Engineer: The target is a lysozyme inhibitor LprI family protein from Flavobacterium: MKKCSYGYLHKSDSLLNVVYNKVKLKLNSTQKAKLKKEQLAWLKKRDAYFDKVIKSTLNGEEGLIGDDLRMVIADKEADFVFDRVEELIRRL

The starting nanobody, numbered sequentially along the chain, is: QVQLVESGGGLVQAGGSLRLSCGASGTTSTPRIMGWYRQASGKQRELVASIHSLGFTDYADSVKGRFTISRDNAKNTVYLQMNSLKPEDTAVYYCKAKRAGGFTTYYYWGQGTQVTVSS

Folding the sequences together gives this model.
């Protein structure tokens, strides 16, 4: 269970990098600069989301601890990243 | 709000085939993951197959090569093609959907459809 959730998060991050680079290859220099700005802004949103999901999961009434807590957090983090992956795929 | 409706279950002879369908209603967004679980009498519910919105699939070892999961995002429908059925596949089959958004993940279950494989 623990390895499955971390693998899911890892896959989301790996695919994000692949898709971002494919989109970038289709762009001229002005468009690349715009994409870079968008991605930097998205990374700030990701970091804010990751912080909030950790805090909200820790404050949950379910009493999750240890590996179960880490797996729930990783699963939510991966789905946030997959939303961005799907957005970027639509630009290919 | 999201409702899952299964169909396609029934009685079939060993070696036969069935196709299960599960439609999701009450949502405008495509669920992140849709899949099938089964519960045989006296056993715990187990994953049979799941499919991600990006097309990634996962199968229980016991059904690999015999079952195929697919989805039609336009219809918000997931299908399970079950070939080379065995008596051990007899169970209630449940559709499950994962809807992720914001800080909350929602899981939805169908009511189940009986699959019976006679020897």

Analyst: All structures here are computer models, and the effects on binding are predicted from them rather than measured.

Engineer: The first design changes binder K to T at position 98 and Y to S at 107, both in CDR3. K98 forms salt bridges with target D75 and D79, while Y107 grazes D75. What happens?

Analyst: Predicted affinity falls steeply, and no reliable pose emerges. Losing a positive charge beside two aspartates is a plausible cause, though either substitution could contribute.

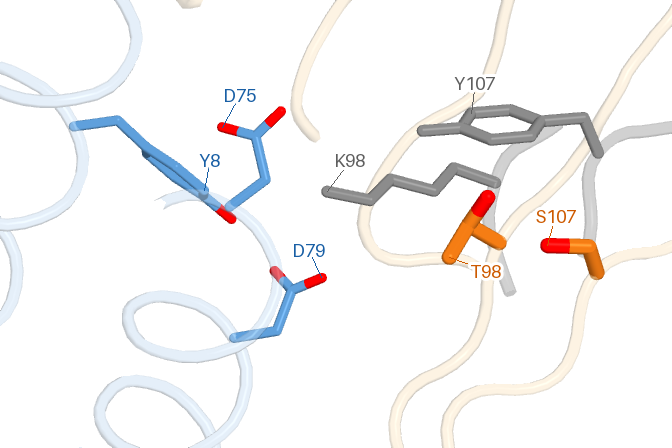
Positions 98 and 107, K to T and Y to S, near target Y8, D75 and D79, with old side chains gray, new ones orange and target residues blue. These views use one predicted model apiece and draw its polar contacts as dashes; a bond that most other predictions lack is treated as absent in the text.

Engineer: What about F to W at position 103? This CDR3 phenylalanine lies against target Y49, K52 and V53, and its backbone hydrogen-bonds to K76.

Analyst: Predicted binding is essentially unchanged, so the baseline stays. Tryptophan covers the same residues without the hydrogen bond. A larger ring seems to add little.

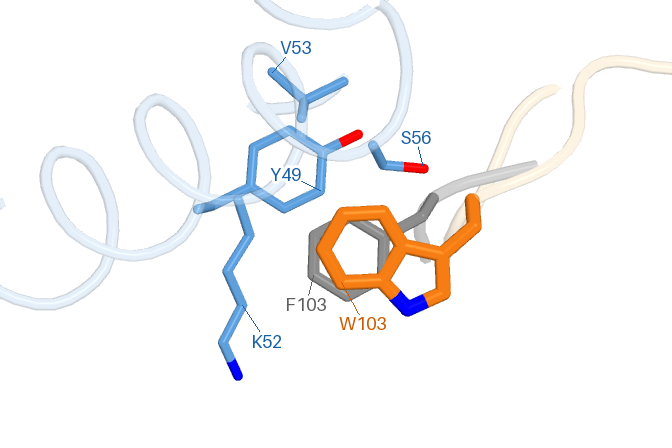
F to W at 103, beside target Y49, K52 and V53.

Engineer: And T to Q at position 105, where the CDR3 threonine only brushes target K76?

Analyst: That is predicted to be strongly deleterious, with no dependable placement. So faint a contact doesn't explain it; the short, branched threonine may help shape the loop.

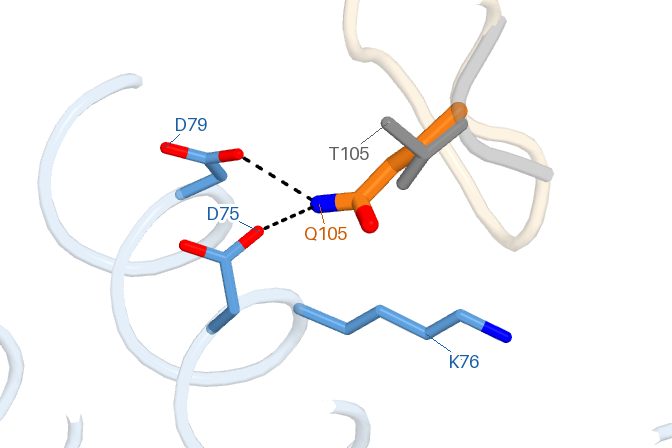
T to Q at 105, near target D75, K76 and D79.

Engineer: Take L to I at position 54 with K to N at 98. L54, in CDR2, rests on target F82 and E86, and K98 pairs with D75 and D79.

Analyst: This is a much poorer predicted binder, and its pose is uncertain. Both designs that remove the lysine fare badly, suggesting its charge matters, but neither isolates it.

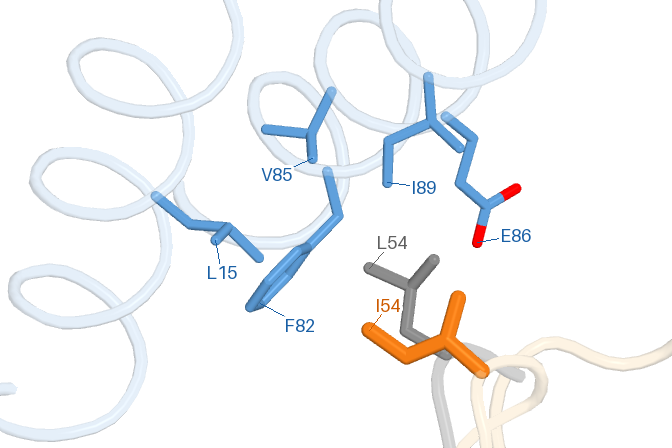
L to I at 54, overlaid on the earlier pose, near target F82, E86 and I89.

Engineer: How about L to Y at position 54 alone, against that same F82 and E86?

Analyst: Predicted binding is greatly reduced, and the model cannot settle on a complex. A rigid ring with a hydroxyl may not fit where leucine meets the helix.

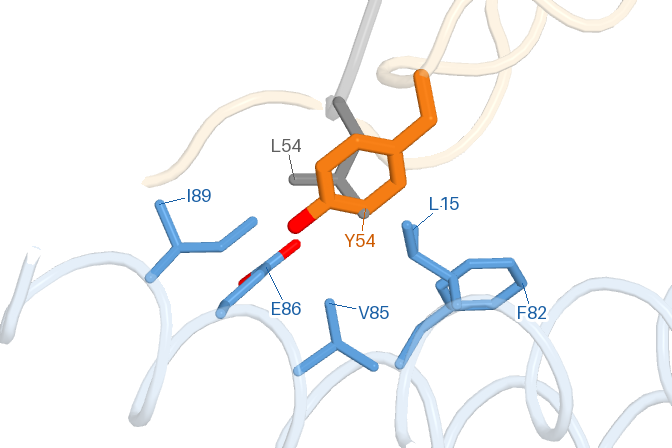
L to Y at 54, near target F82, E86 and I89.

Engineer: In CDR1, consider R to Y at position 32 and I to T at 33. R32 forms salt bridges with target D79, D83 and E86, lies against D79 and F82, and hydrogen-bonds to the D79 backbone. I33 skims Y8.

Analyst: Predicted affinity drops sharply, leaving no trustworthy pose. Tyrosine cannot balance that acidic cluster as arginine does, although a more polar residue at 33 may also hurt.

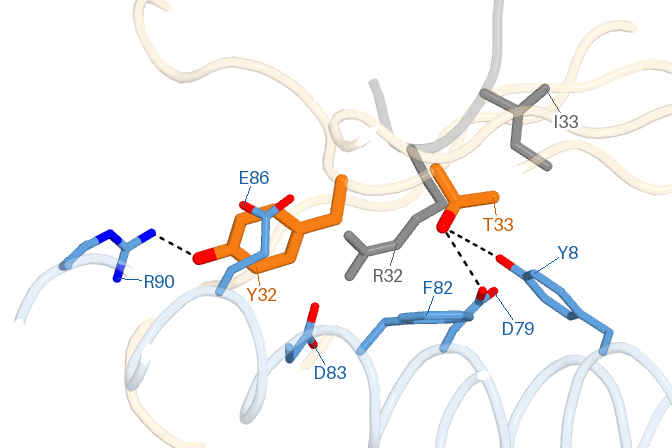
R to Y at 32 and I to T at 33, near target Y8, D79, D83 and E86.

Engineer: What does F to G at position 103 do, removing the ring that meets target Y49, K52 and V53?

Analyst: Predicted binding is improved, and this becomes the baseline. G103 hardly touches target Y49 and D83, and the backbone of binder G102 switches its hydrogen bond from Y49 to D83. Binder R32 loses packing against D79, and L54 against E86. The aromatic contacts appear dispensable, and glycine may let the loop settle more comfortably.

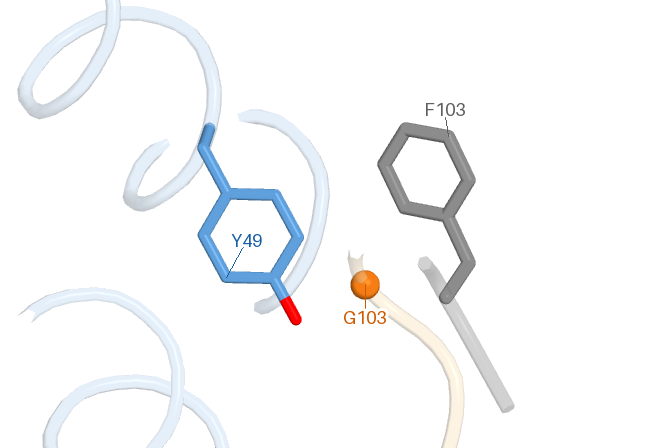
F to G at 103, beside target Y49, with the earlier binder overlaid on the variant's pose.

Engineer: Now I to V at position 33 with H to I at 52. I33 grazes target Y8, while H52, in CDR2, hydrogen-bonds to Y8 and leans on Y8 and F82.

Analyst: The pair is predicted to be deleterious. Both new side chains contact Y8, and I52 retains F82 but cannot form the hydrogen bond. Binder L54 gains target L15 and I89, and Y107 bonds to D75, while F56 loses F82. These mixed changes don't identify a cause.

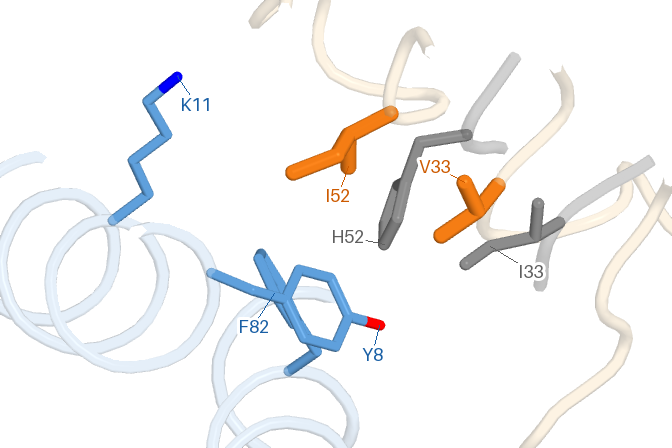
I to V at 33 and H to I at 52, near target Y8, K11 and F82.

Engineer: Suppose H to I at position 52, again replacing the partner of target Y8 and F82, comes with Y to S at 106, a CDR3 site without stable target contact.

Analyst: Predicted affinity rises, and both substitutions enter the baseline. The nanobody shifts: I52 meets target L15, binder R32 and I33 settle against Y8, and R32 hydrogen-bonds to it. Some contacts go, including R32 with the D79 backbone, L54 with F82 and F56 with K11. Isoleucine plausibly suits the hydrophobic surface, but S106, still off the target, could matter indirectly.

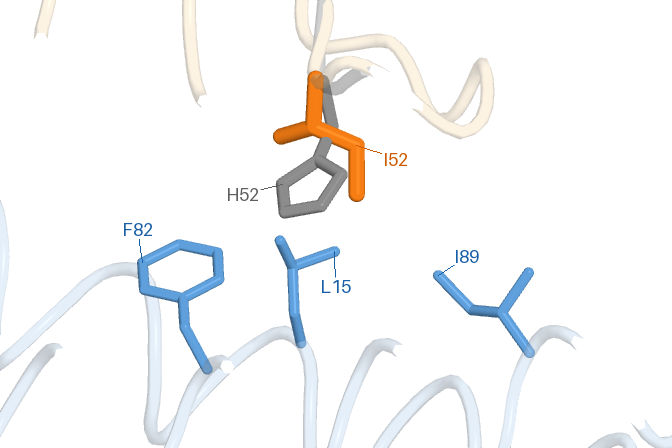
H to I at 52, near target L15, F82 and I89, with the earlier binder overlaid on the variant's pose.

Engineer: What about I to V at position 33 by itself? I33 now sits against target Y8 and F82.

Analyst: Predicted binding is severely reduced, with no credible pose. Valine is just one carbon smaller, so a close fit against those rings seems important. It may also explain the earlier setback when V33 accompanied I52.

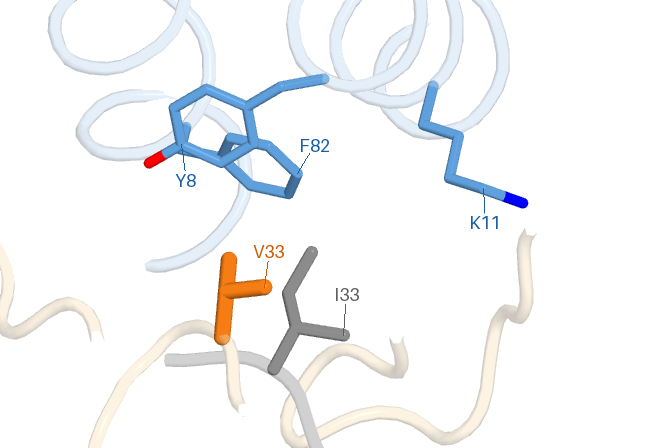
I to V at 33, near target Y8, K11 and F82.

Engineer: Consider L to M at position 54 and F to L at 56 in CDR2. L54 contacts target E86 and I89; F56 spans L15, V19, K22, I89 and L92.

Analyst: The result is a far poorer predicted binder. M54 keeps the same partners, while L56 keeps only L15, V19 and I89. Binder T104 loses target V72, and Y107 loses Y8 but bonds to S5. Looser packing may contribute, though the substitutions cannot be separated.

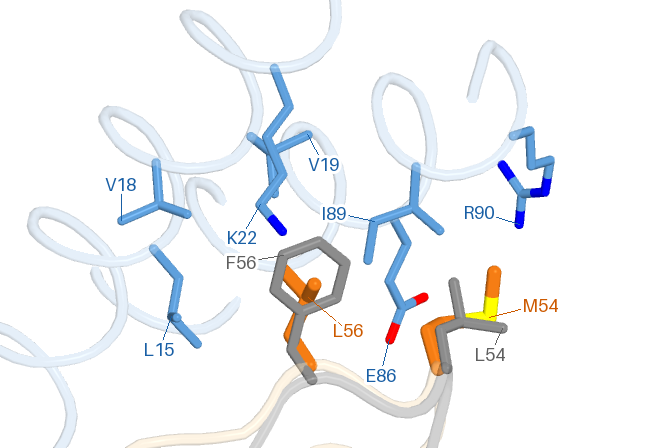
L to M at 54 and F to L at 56, near target L15, V19, E86 and I89.

Engineer: And S to K at position 29 with D to E at 58? S29, in CDR1, has no regular target partner; D58, in CDR2, forms a salt bridge with target K11.

Analyst: Predicted affinity falls. E58 preserves the bridge, K29 finds no steady partner, and binder I33 gains K11. The contacts leave the decline unexplained.

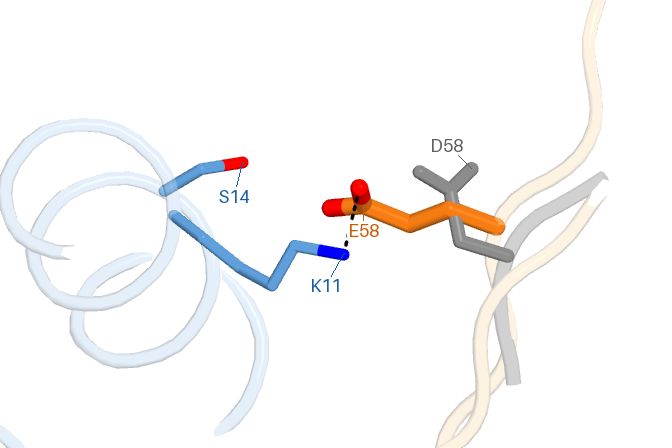
D to E at 58, near target K11 and S14.

Engineer: What of Y to L at position 107? The tyrosine now lies against target C4 and Y8 and hydrogen-bonds to D75 and the C4 backbone.

Analyst: Predicted binding is reduced. Leucine retains only packing against C4, and binder T104 loses target V72. The site appears to reward both the ring and its hydrogen-bonding hydroxyl.

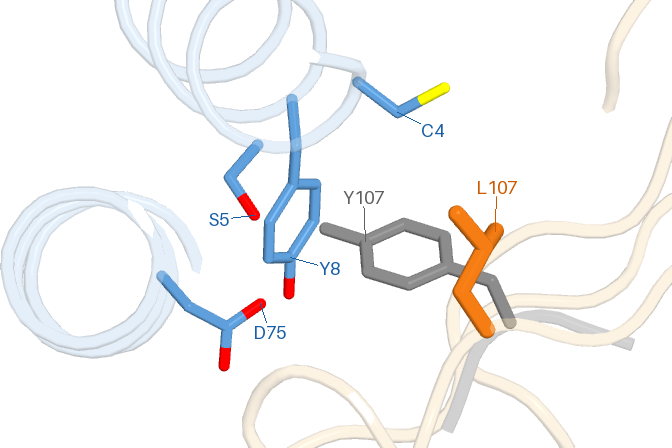
Y to L at 107, near target C4, Y8 and D75.

Engineer: Take P to L at position 31 with F to L at 56. P31, in CDR1, makes no lasting target contact, while F56 covers target L15, V19, K22, I89 and L92.

Analyst: This is a better predicted binder and becomes the baseline. L56 contacts L15, K22 and I89, and L31 stays off the target. Binder I52 trades target L15 for I89, I33 trades F82 for K11, and Y107 gains S5. Replacing proline may relax CDR1, but neither substitution earns sole credit. Since L56 works here, M54 looks the likelier problem in the earlier pairing.

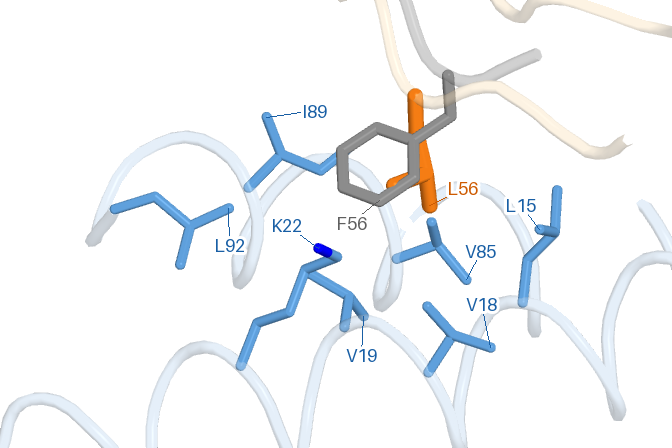
F to L at 56, near target L15, K22 and I89.

Engineer: What about R to S at position 32 and G to L at 101? R32 rests on target Y8 and F82 and pairs with D79, D83 and E86. The backbone of G101, in CDR3, hydrogen-bonds to D79.

Analyst: Predicted affinity plunges, and no convincing complex forms. Serine gives up arginine's charge and reach, while leucine could crowd the loop. Either might be enough.

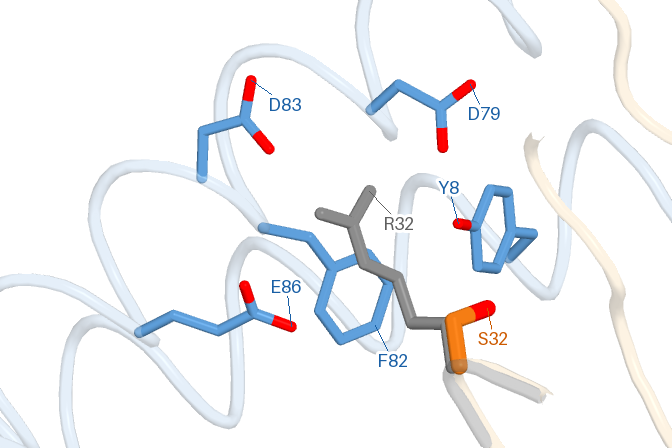
R to S at 32, overlaid on the earlier pose, near target D79, F82, D83 and E86.

Engineer: And D to Y at position 58 with G to N at 103? D58 pairs with target K11, and G103 just brushes D75.

Analyst: Together they are predicted to be highly deleterious, with the pose unresolved. Tyrosine cannot form the salt bridge, and asparagine may restrict a loop that benefits from glycine.

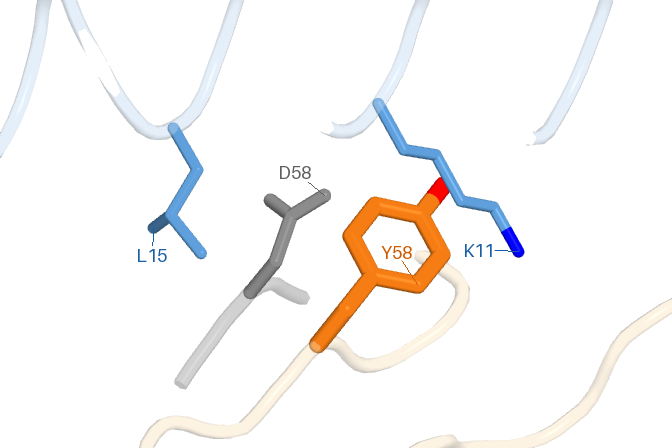
D to Y at 58, near target K11 and L15.

Engineer: In CDR2, consider S to Y at position 50 and I to R at 52. S50 hydrogen-bonds to target K11, and I52 touches I89.

Analyst: Predicted binding is much reduced, without a reliable pose. Tyrosine may crowd K11, and arginine would bring charge onto a largely hydrophobic patch.

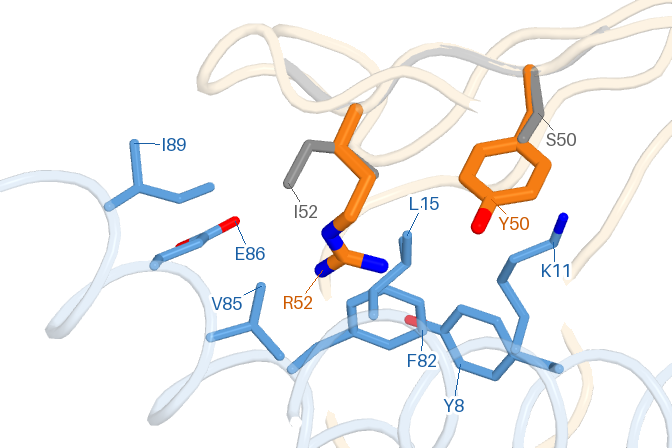
S to Y at 50 and I to R at 52, overlaid on the earlier pose, near target K11, L15 and I89.

Engineer: How about T to S at both positions 30 and 104? T30, in CDR1, has no stable target contact; T104, in CDR3, sits on target M71 and V72.

Analyst: Predicted affinity falls a long way. S104 only skims M71 and D75, S30 remains unengaged, and binder Y107 loses target S5. The methyl group at 104 probably supplies useful packing, though position 30 could influence CDR1.

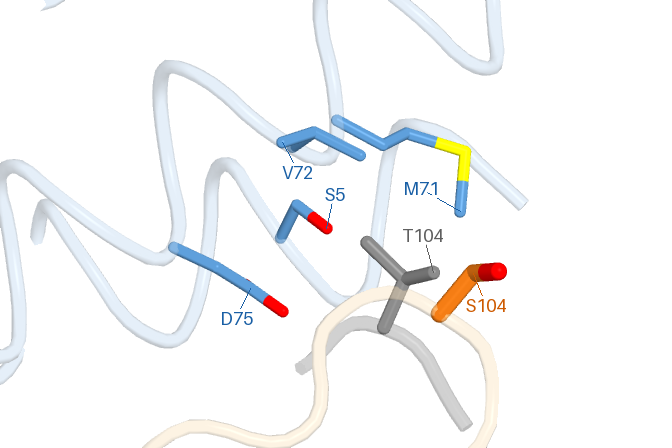
T to S at 104, near target M71, V72 and D75.

Engineer: What about I to L at position 52 with Y to G at 107? I52 meets target I89. Y107 lies against C4, S5, Y8 and D75, hydrogen-bonding to S5 and D75.

Analyst: That gives a poorer predicted binder. L52 contacts L15 and F82 instead, G107 has no steady partner, and binder I33 loses target Y8. Removing the tyrosine is the likelier cause, given the result with leucine at 107.

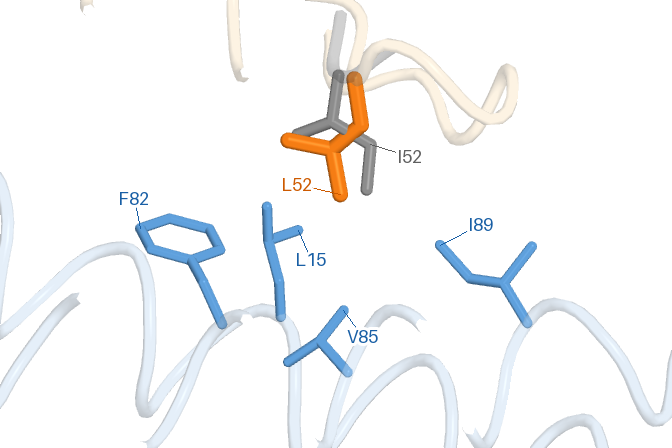
I to L at 52, near target L15, F82 and I89.

Engineer: Which design comes out best overall?

Analyst: The baseline carrying L31, I52, L56, G103 and S106. Its predicted binding is greatly improved over the start, with moderate confidence in the interface: QVQLVESGGGLVQAGGSLRLSCGASGTTSTLRIMGWYRQASGKQRELVASIISLGLTDYADSVKGRFTISRDNAKNTVYLQMNSLKPEDTAVYYCKAKRAGGGTTSYYWGQGTQVTVSS

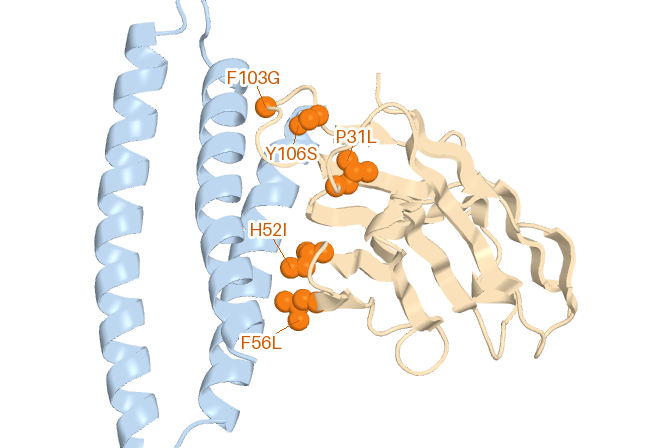
The final complex, with the target pale blue, the binder pale orange and side chains that differ from the start as orange spheres.

Engineer: What does this target want from a binder?

Analyst: The predictions favor complementary charges and closely fitted hydrophobic side chains along its helices. Binder R32 faces target D79, D83 and E86, K98 pairs with D75, and D58 and S50 engage K11, though these were only changed alongside other residues. Aliphatic side chains at binder positions 52, 54 and 56 cover the patch around target L15 and I89, and isoleucine at 33 fits against Y8. In CDR3, the models favor glycine at 103, threonine at 104 against target M71 and V72, and tyrosine at 107 for packing and hydrogen bonds around S5, Y8 and D75.

They disfavor valine at 33, tyrosine at 54, glutamine at 105 and leucine at 107, along with combinations that remove those charges or put bulk and charge at 50 and 52. Even losing one carbon can be costly, while a well-packed ring like the original F103 can be expendable.